# Mutating an antibody against a Psychromonas DUF2799 protein

The target is a DUF2799 domain-containing protein from Psychromonas.

Target sequence: MIKFYFILPFTLFLFACASTSSQTDTFIASSDWQALGTYDGSEGLPEKSQSTLQELSNRSNGGEVDYKKYQDSYLAAVTIYCKPTNANMLALLGKPYLHACDRFPNGLFFYQDYINALRNNSSR

Starting antibody Fv, with heavy chain (HC) and light chain (LC) each numbered sequentially: VH: QVHLEESGGGLVKPGGSLRLSCVASGFTFSRSIMSWIRQAPGKGLEWLSYILSDGITTSNADSMKGRFTISRDNARSSLYLQVHSLRVEDTAVYYCARLSRDYDTGSVFFDHWGQGTLVTVSS VL: QSALTQPPSASGTPGQRVTISCSGSSSNIGSLQVHWYQQLPGTAPKLLIYSNNKRPSGVPDRFSGSRSGTSASLAISGLRSEDEADYYCAAHEIKINYLVFGTGTKVTVL

Here is the predicted structure of the unmutated complex.
Amino acid sequence: MIKFYFILPFTLFLFACASTSSQTDTFIASSDWQALGTYDGSEGLPEKSQSTLQELSNRSNGGEVDYKKYQDSYLAAVTIYCKPTNANMLALLGKPYLHACDRFPNGLFFYQDYINALRNNSSR
Amino acid sequence: QVHLEESGGGLVKPGGSLRLSCVASGFTFSRSIMSWIRQAPGKGLEWLSYILSDGITTSNADSMKGRFTISRDNARSSLYLQVHSLRVEDTAVYYCARLSRDYDTGSVFFDHWGQGTLVTVSS
Amino acid sequence: QSALTQPPSASGTPGQRVTISCSGSSSNIGSLQVHWYQQLPGTAPKLLIYSNNKRPSGVPDRFSGSRSGTSASLAISGLRSEDEADYYCAAHEIKINYLVFGTGTKVTVL
């Protein structure tokens, strides 16, 4: 009765997982423009242009870009992101603010709330 | 109670310069967004600029580029407008104002104004 | 800088209702909120109405505002001699990303 030990190359999976691209690449590859818009807006990332989405699609599956789906979902998500209370939360969590709220009248106050919260966190 | 008091206006020749000041009290000036607005005699209101609490971040009307500079000194609760290369059409009352927002709608507006300081540009 | 259009004047007798229109476009009044400022003779402007129809503390309820389409309206009911002033609307303009004022309306009490 001889059992050979199987050495599983478990270490190769760890390095492969560390090199995996972003969730947004998955949305682009599946032409899920609504999910991409929701993700970008929820993360406070800048809105992508129609030409940027077309370039990303061309480099992936070449699928039809539905910019209206992207933009509508982005606007819905970024509107929530730009609620005044989130500026303080971003600063408390140490998250960067990328000026996604500049498109709104409240954008001046959102950015000011963010910088004031950073100053309060650093004043001791 | 909020108070804003402008100074530094006066009579100046075309091409001249002035430094307008606004001293604030009754609120935390160092956390405010402040603005300058002007009004030519017998004319309407014209927004000039905003400055955020950091004293660095500004927004300026196109008419002000290259000739006017907004600044603030939070330790002195003071807002400034440096005006250069003055023209006759710059004759106006200059107001400082505090910007405020409506949390419900996110809209922004001027909730308090100073009394204004008159700048007259005349040869 | 863009301006919102107002009639240059309006008038009424004491106790009457006076309305002031403010005409804009889809990039300002059509999408965003309208504010109103009162400027009594020889004084600085004062906030009268914000966010279409909200009154700051100390502004009497005879002042009211509304917004419809690309236009807004300020109404003064029960007109009094102390209401004789210039009235300015204001709104954020998306295209230039800052606040613009109306051309102004002088209200005269006869």
């Amino acid at each position: 009765m001889i059992k050979f030990y199987f050495i599983l190359p478990f270490t190769l999976f760890l390095f492969a997982c560390a090199s995996t691209s972003s969730q947004t690449d998955t949305f682009i590859a599946s032409s899920d423009w609504q999910a991409l818009g929701t993700y970008d807006g929820s993360e406070g990332l800048p809105e992508k242009s129609q030409s940027t989405l077309q370039e990303l699609s061309n480099r992936s599956n070449g699928g039809e870009v539905d910019y209206k789906k992207y933009q509508d979902s982005y606007l819905a998500a970024v509107t929530i992101y730009c609620k005044p209370t989130n500026a303080n939360m971003l600063a408390l969590l140490g998250k960067p603010y990328l000026h996604a709220c500049d498109r709104f009248p409240n954008g001046l106050f959102f950015y000011q709330d963010y910088i004031n919260a950073l100053r309060n966190n650093s004043s001791r | 109670q909020v108070h804003l008091e402008e100074s530094g206006g006066g009579l100046v020749k075309p091409g001249g310069s002035l430094r307008l000041s606004c001293v604030a009290s009754g609120f935390t000036f160092s956390r405010s967004i402040m603005s300058w607005i002007r009004q030519a005699p017998g004319k309407g209101l014209e927004w000039l600029s905003y400055i955020l609490s950091d004293g660095i971040t500004t927004s300026n009307a196109d008419s002000m580029k290259g000739r006017f500079t907004i600044s603030r000194d939070n330790a002195r609760s003071s807002l400034y407008l440096q005006v250069h290369s003055l023209r006759v059409e710059d004759t106006a009352v200059y107001y400082c104002a505090r910007l405020s927002r409506d949390y419900d709608t996110g809209s922004v507006f001027f909730d308090h104004w100073g009394q204004g300081t008159l700048v007259t540009v005349s040869s | 800088q863009s301006a919102l259009t107002q009639p240059p004047s309006a008038s009424g007798t004491p106790g009457q209702r006076v309305t002031i229109s403010c005409s804009g476009s889809s990039s300002n009044i059509g999408s965003l909120q309208v504010h109103w400022y009162q400027q009594l003779p020889g004084t600085a402007p004062k906030l009268l109405i914000y966010s279409n129809n909200k009154r700051p503390s100390g502004v009497p309820d005879r002042f009211s505002g509304s917004r419809s389409g690309t236009s807004a309206s300020l109404a003064i009911s029960g007109l009094r001699s102390e209401d004789e002033a210039d009235y300015y609307c204001a709104a954020h303009e998306i295209k230039i990303n800052y606040l613009v004022f109306g051309t102004g309306t002088k209200v005269t009490v006869l």

All structures and changes in binding described here are computed predictions, not measurements.

## HC Arg31Asn

HC Arg31, in CDR-H1, hydrogen-bonds to target Asn120 and makes a backbone hydrogen bond to target Gln112. Would Arg31Asn hurt how this binder sticks to the target?

No, it is predicted to help, and this mutant becomes the working design. Asn31 keeps the bond to target Gln112 and gives up the one to Asn120. The contacts do not explain the gain, though removing a positive charge near target Arg119 may ease repulsion.

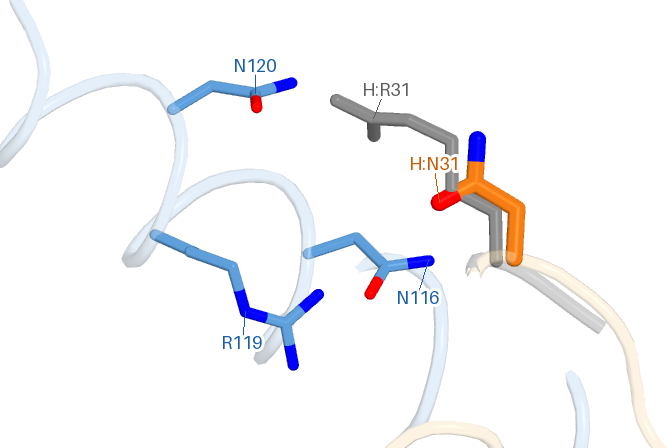
HC Arg31Asn, with the old side chain in gray, the new one in orange, and target Asn116, Arg119 and Asn120 in blue. Dashes in these pictures mark polar contacts in a single prediction; the text goes by what most predictions agree on, which may be fewer bonds.

## HC Ile33Leu

HC Ile33, also in CDR-H1, rests against target Leu108, Phe109 and Gln112. Is the Ile33Leu mutant a weaker or stronger partner for the target?

Weaker, by prediction, so isoleucine stays. Leucine touches the same residues, while HC Ser30 and Asn31 even gain contacts with target Arg119 and Asn116, respectively. No lost contact accounts for the result; perhaps isoleucine's branching fits this helical surface better.

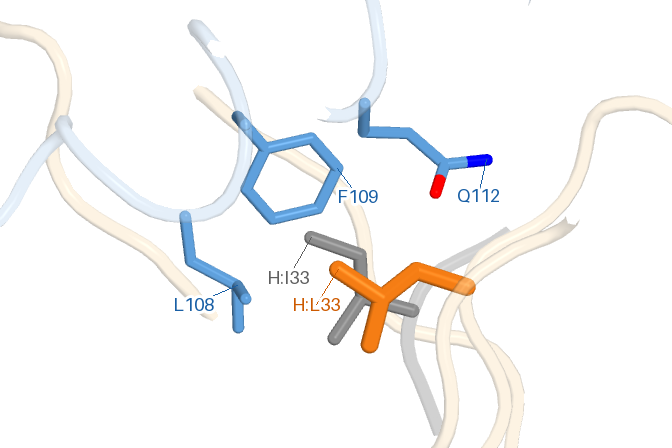
HC Ile33Leu beside target Leu108, Phe109 and Gln112.

## HC Thr57Lys

In CDR-H2, HC Thr57 lies against target Tyr111. Up, down, or flat: binding after Thr57Lys?

Down, in the model, and threonine is kept. Lysine still meets target Tyr111 and adds a salt bridge to target Asp102. An exposed charge pair may not repay the cost of immobilizing a long side chain and stripping away its water.

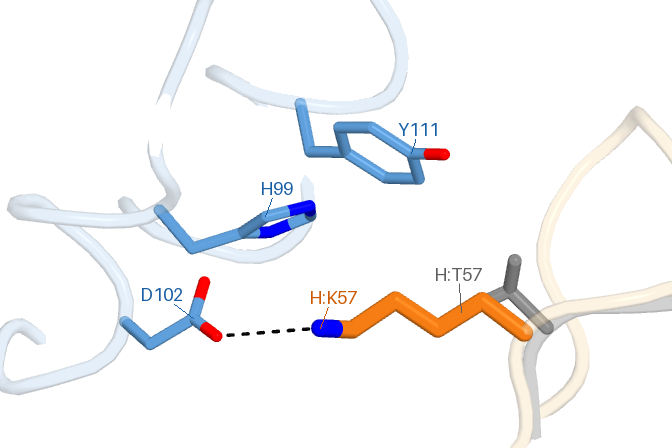
HC Thr57Lys with target His99, Asp102 and Tyr111.

## HC Ile33Ser

HC Ile33 sits where target Leu108, Phe109 and Gln112 come together. Would Ile33Ser hurt the binder's hold on the target?

Yes, it is predicted to hurt badly, and the mutation is dropped. The mutant cannot be placed reliably on the target, so its contacts are unknown. Small, polar serine probably leaves the hydrophobic patch poorly covered. Taken with the leucine result, this suggests that both nonpolar bulk and shape matter here.

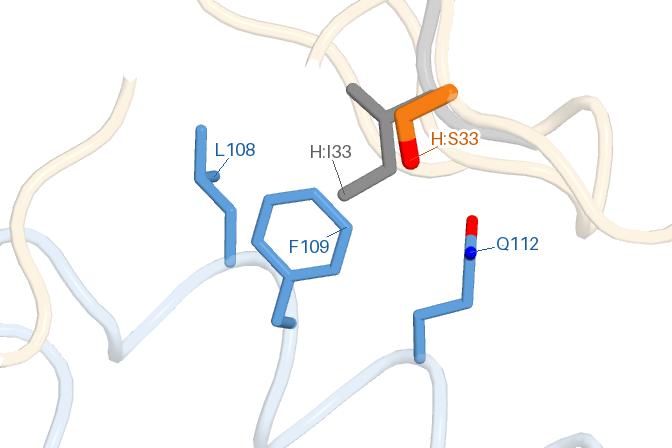
HC Ile33Ser laid onto the earlier design's pose, with target Leu108, Phe109 and Gln112.

## HC Ser53Asp

HC Ser53, in CDR-H2, nestles against target Gln112, makes a backbone hydrogen bond to it, and also hydrogen-bonds to both Gln112 and Asn116. Does Ser53Asp make a weaker or stronger partner?

Much weaker, the prediction says, so serine remains. Aspartate still touches and hydrogen-bonds to target Gln112, but the backbone bond and the link to Asn116 disappear. HC Leu52 parts from target Gln112 and HC Asp54 from target Ile115, although HC Tyr103 gains target Thr85. A larger, charged group next to HC Asp54 probably unsettles a closely fitted loop.

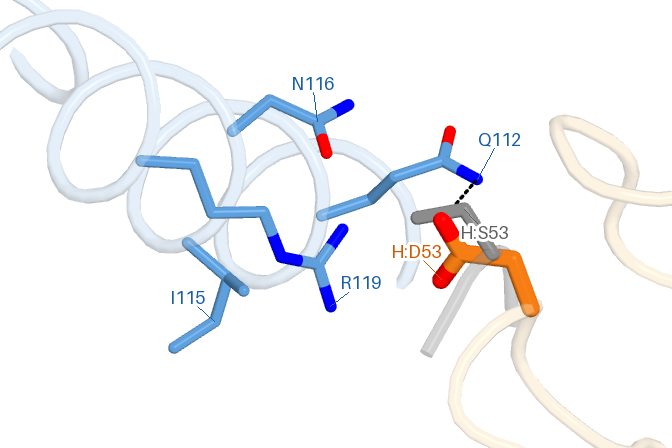
HC Ser53Asp with target Gln112, Ile115, Asn116 and Arg119.

## HC Leu52Ser

Neighboring HC Leu52 leans on target Tyr111 and Gln112. Does binding go up, go down, or stay flat after Leu52Ser?

Predicted binding goes down, and leucine stays. Serine only grazes target Leu108. HC Ile33 and Ser53 stop pressing against target Gln112, and Ser53 loses its backbone bond there. New contacts form elsewhere: HC Thr57 with target Leu108, HC Tyr103 with target Thr85, and LC His92 with target Phe104. Leucine's bulk likely supports the whole arrangement around target Gln112.

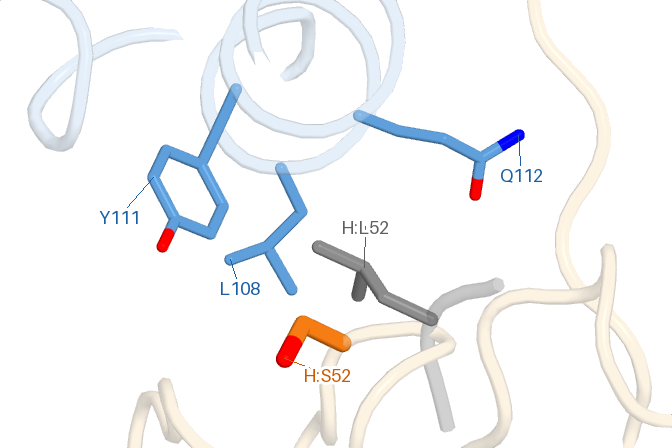
HC Leu52Ser near target Leu108, Tyr111 and Gln112.

## HC Asp54Gln

HC Asp54, in the same loop, touches target Ile115. Would Asp54Gln hurt binding?

No, little effect is predicted, and the working design keeps aspartate. Glutamine leaves target Ile115, hydrogen-bonds to target Asn116 and Arg119, and lies along that arginine. The exchange seems roughly even, perhaps because water already satisfies these polar groups.

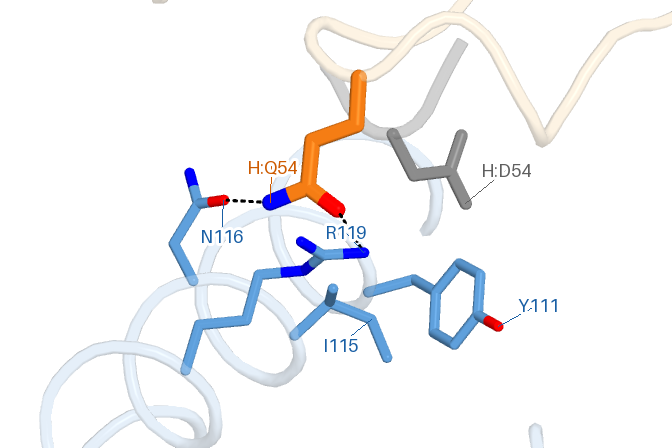
HC Asp54Gln with target Tyr111, Ile115, Asn116 and Arg119.

## HC Val108Tyr

In CDR-H3, HC Val108 sits against target Pro105 and Phe109. Is the Val108Tyr mutant a weaker or stronger partner?

Apparently neither, as modelled, so valine stays. Tyrosine covers the same residues. HC Ser30 and Asn31 gain hydrogen bonds in the region of target Asn116 and Arg119, while HC Ser53 fits less closely against target Gln112. The site seems to have room for a ring without rewarding the extra size.

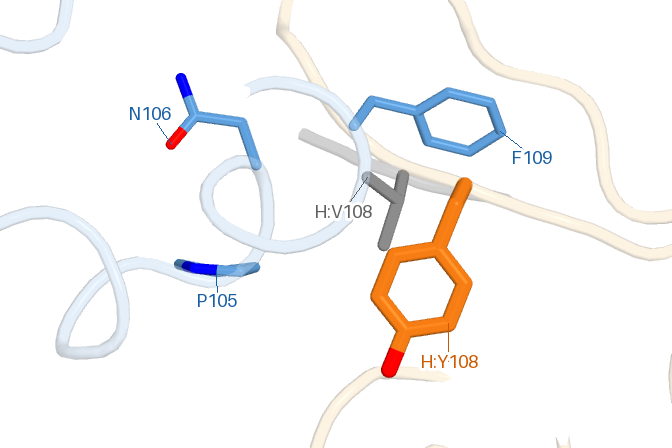
HC Val108Tyr beside target Pro105, Asn106 and Phe109.

## LC Leu32Asn

LC Leu32, in CDR-L1, rests on target Pro105. Up, down, or flat: binding after Leu32Asn?

Up, by prediction, and the mutation joins HC Arg31Asn in the working design. Asparagine only brushes target Pro105 in this mutant, so the contacts offer no clear explanation. A polar side chain may be more comfortable than leucine at a partly exposed edge.

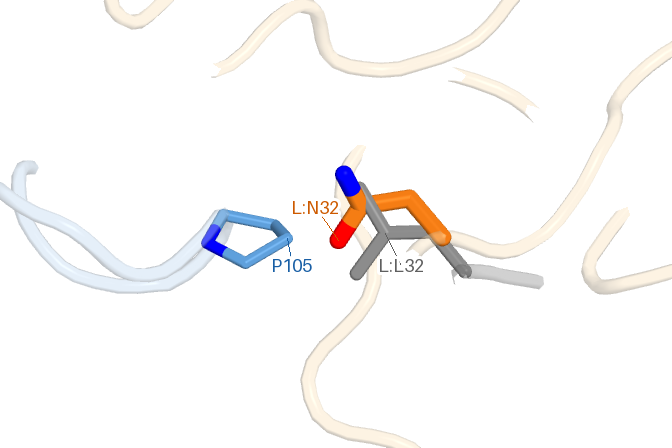
LC Leu32Asn next to target Pro105.

## HC Val108Thr

HC Val108 still meets target Pro105 and Phe109. Would Val108Thr, which swaps a methyl group for a hydroxyl, hurt how the binder sticks?

Yes, it is predicted to hurt, and valine is retained. Threonine keeps target Phe109 but loses Pro105, and LC Tyr98 comes away from target Leu108. Since bulky tyrosine is tolerated and similarly sized threonine falls short of valine, nonpolar surface probably matters more than size.

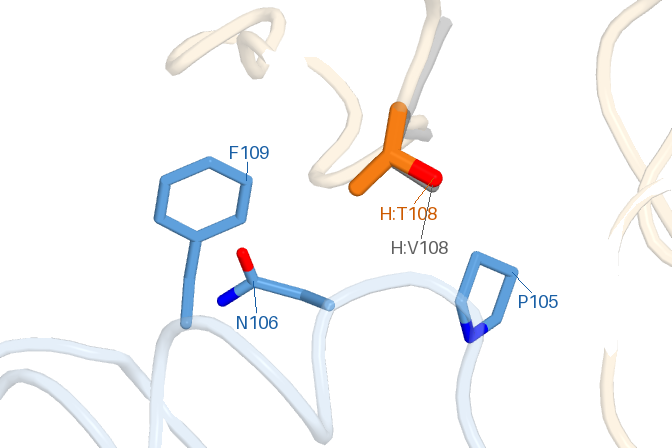
HC Val108Thr beside target Pro105, Asn106 and Phe109.

## LC Tyr98Leu

LC Tyr98, in CDR-L3, lies against target Leu108. Is the Tyr98Leu mutant a weaker or stronger partner for the target?

Weaker, according to the model, so tyrosine stays. Leucine makes no consistent contact with the target. Although hydrophobic, it probably lacks the reach of the aromatic ring.

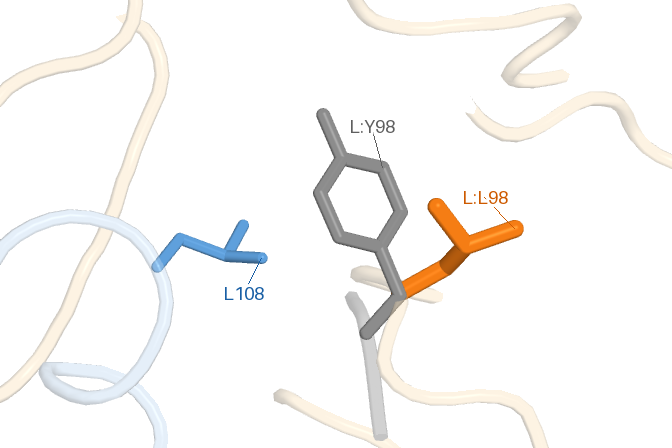
LC Tyr98Leu with target Leu108.

## LC Ile94Leu

LC Ile94, also in CDR-L3, just skims target Arg103. Does Ile94Leu send binding up, down, or leave it flat?

Flat, as computed, and the mutation is not carried forward. Leucine touches target Arg103 just as lightly, while LC His92 gains target Phe104 and LC Asn97 settles against target Asp102. So loose a contact probably cannot distinguish between the isomers.

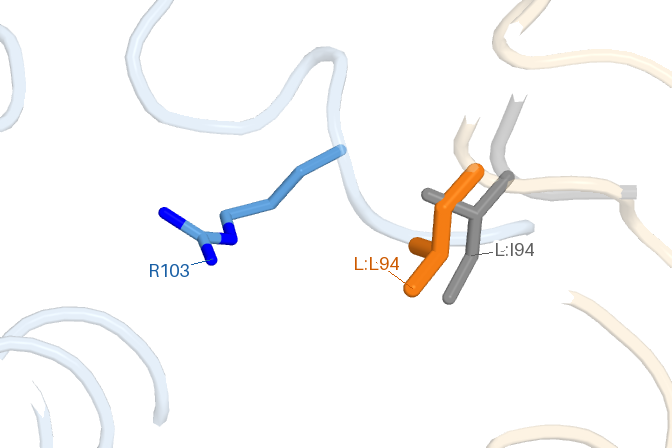
LC Ile94Leu near target Arg103.

## LC Ile96Asn

LC Ile96 belongs to the same loop and has no lasting contact with the target. Would Ile96Asn hurt binding?

No, it is expected to help, and it enters the working design. Asparagine makes no stable contact either. Elsewhere, HC Ser30 gains a backbone hydrogen bond to target Arg119, and HC Asn31 gains a backbone bond and close contact with target Asn116. HC Gly106 loses its backbone bond to target Asn106, HC Val108 leaves target Pro105, and HC Ser53 sits less snugly on target Gln112.

These shifts do not explain the outcome, since the same gains accompany HC Ile33Leu. Asparagine may simply suit the loop's shape or its exposure to water.

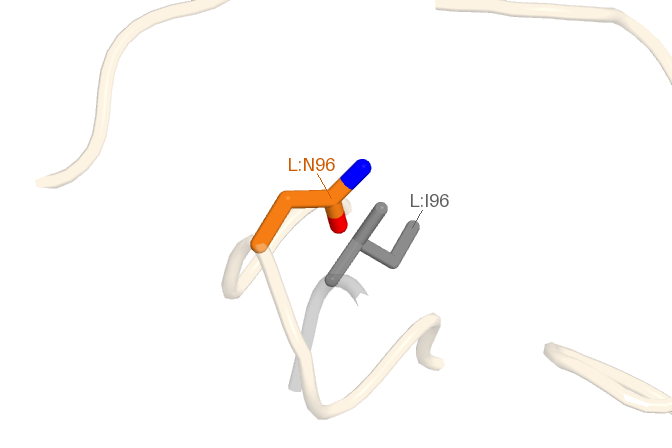
LC Ile96Asn, with no target residue close enough to be drawn.

## HC Gly106Phe

HC Gly106, in CDR-H3, now makes only glancing contact with target Pro105 and Asn106. Is the Gly106Phe mutant a weaker or stronger partner?

Far weaker, by prediction, so glycine remains. Phenylalanine reaches target Thr79, Cys82, Lys83, Phe104 and Asn106, and the backbone bond to Asn106 returns. HC Leu99, Tyr103 and Val108 gain target Leu108, Pro84 and Pro105, respectively, but HC Ser30 and Asn31 lose their links to target Arg119 and Asn116. The loop may depend on glycine's small size or flexibility, with the added contacts coming at the price of strain.

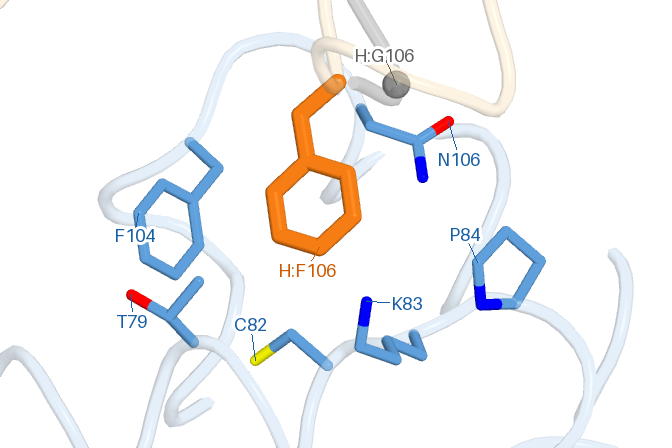
HC Gly106Phe, with the old binder laid onto the new pose, near target Thr79, Cys82, Lys83, Pro84, Phe104 and Asn106.

## HC Tyr50Ile

HC Tyr50, in CDR-H2, presses on target Leu108. Up, down, or flat: binding after Tyr50Ile?

Sharply down, in the model, and tyrosine is kept. Isoleucine still touches target Leu108. HC Tyr103, Gly106 and Val108 regain target Pro84, Asn106 and Pro105, respectively, while HC Ser30 and Asn31 lose their links to target Arg119 and Asn116. The contacts alone do not explain so large a drop, but the ring may fill space that holds the antibody at a favorable angle.

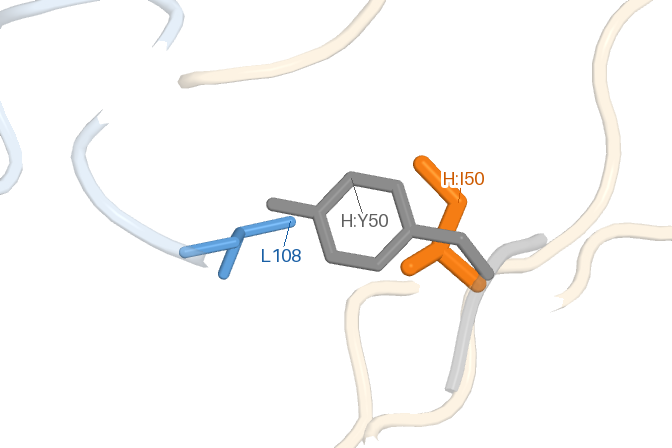
HC Tyr50Ile near target Leu108, with the old binder laid onto the new pose.

## HC Arg31Asn, LC Leu32Asn and LC Ile96Asn together

The best design overall carries these three mutations. It is predicted to bind far better than the starting antibody, and its interface is modelled with confidence.

Final sequence: VH: QVHLEESGGGLVKPGGSLRLSCVASGFTFSNSIMSWIRQAPGKGLEWLSYILSDGITTSNADSMKGRFTISRDNARSSLYLQVHSLRVEDTAVYYCARLSRDYDTGSVFFDHWGQGTLVTVSS VL: QSALTQPPSASGTPGQRVTISCSGSSSNIGSNQVHWYQQLPGTAPKLLIYSNNKRPSGVPDRFSGSRSGTSASLAISGLRSEDEADYYCAAHEIKNNYLVFGTGTKVTVL

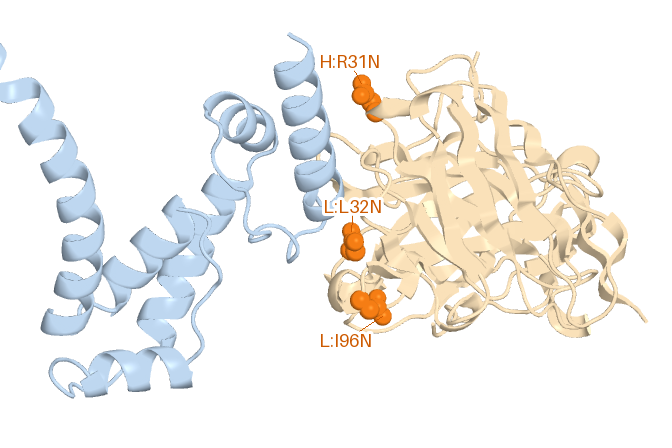
The whole final complex, with the target in pale blue, the binder in pale orange, and the side chains from HC Arg31Asn, LC Leu32Asn and LC Ile96Asn as orange spheres.

## What this target wants from a binder

The predictions favor well-fitted nonpolar cover for the target's helical Leu108, Phe109 and Tyr111: isoleucine at HC 33, tyrosine at HC 50, leucine at HC 52, and valine or tyrosine at HC 108. Tyrosine is also preferred to leucine at LC 98, though it is not among the final model's contacts. HC Leu99 and Arg101 touch target Phe109, and Arg101 forms a salt bridge with target Asp113, but neither is tested by mutation.

Beside this patch, the predictions favor small, neutral HC Ser53 for hydrogen bonds to target Gln112 and Asn116, threonine at HC 57, and glycine at HC 106. Around the edge they favor asparagine at HC 31, LC 32 and LC 96, while HC 54 tolerates glutamine and LC 94 tolerates leucine.

They argue against shrinking the core side chains or making them polar, rebranching HC Ile33, placing aspartate at HC 53 or lysine at HC 57, and adding a bulky ring at HC 106, even when the mutation brings new contacts.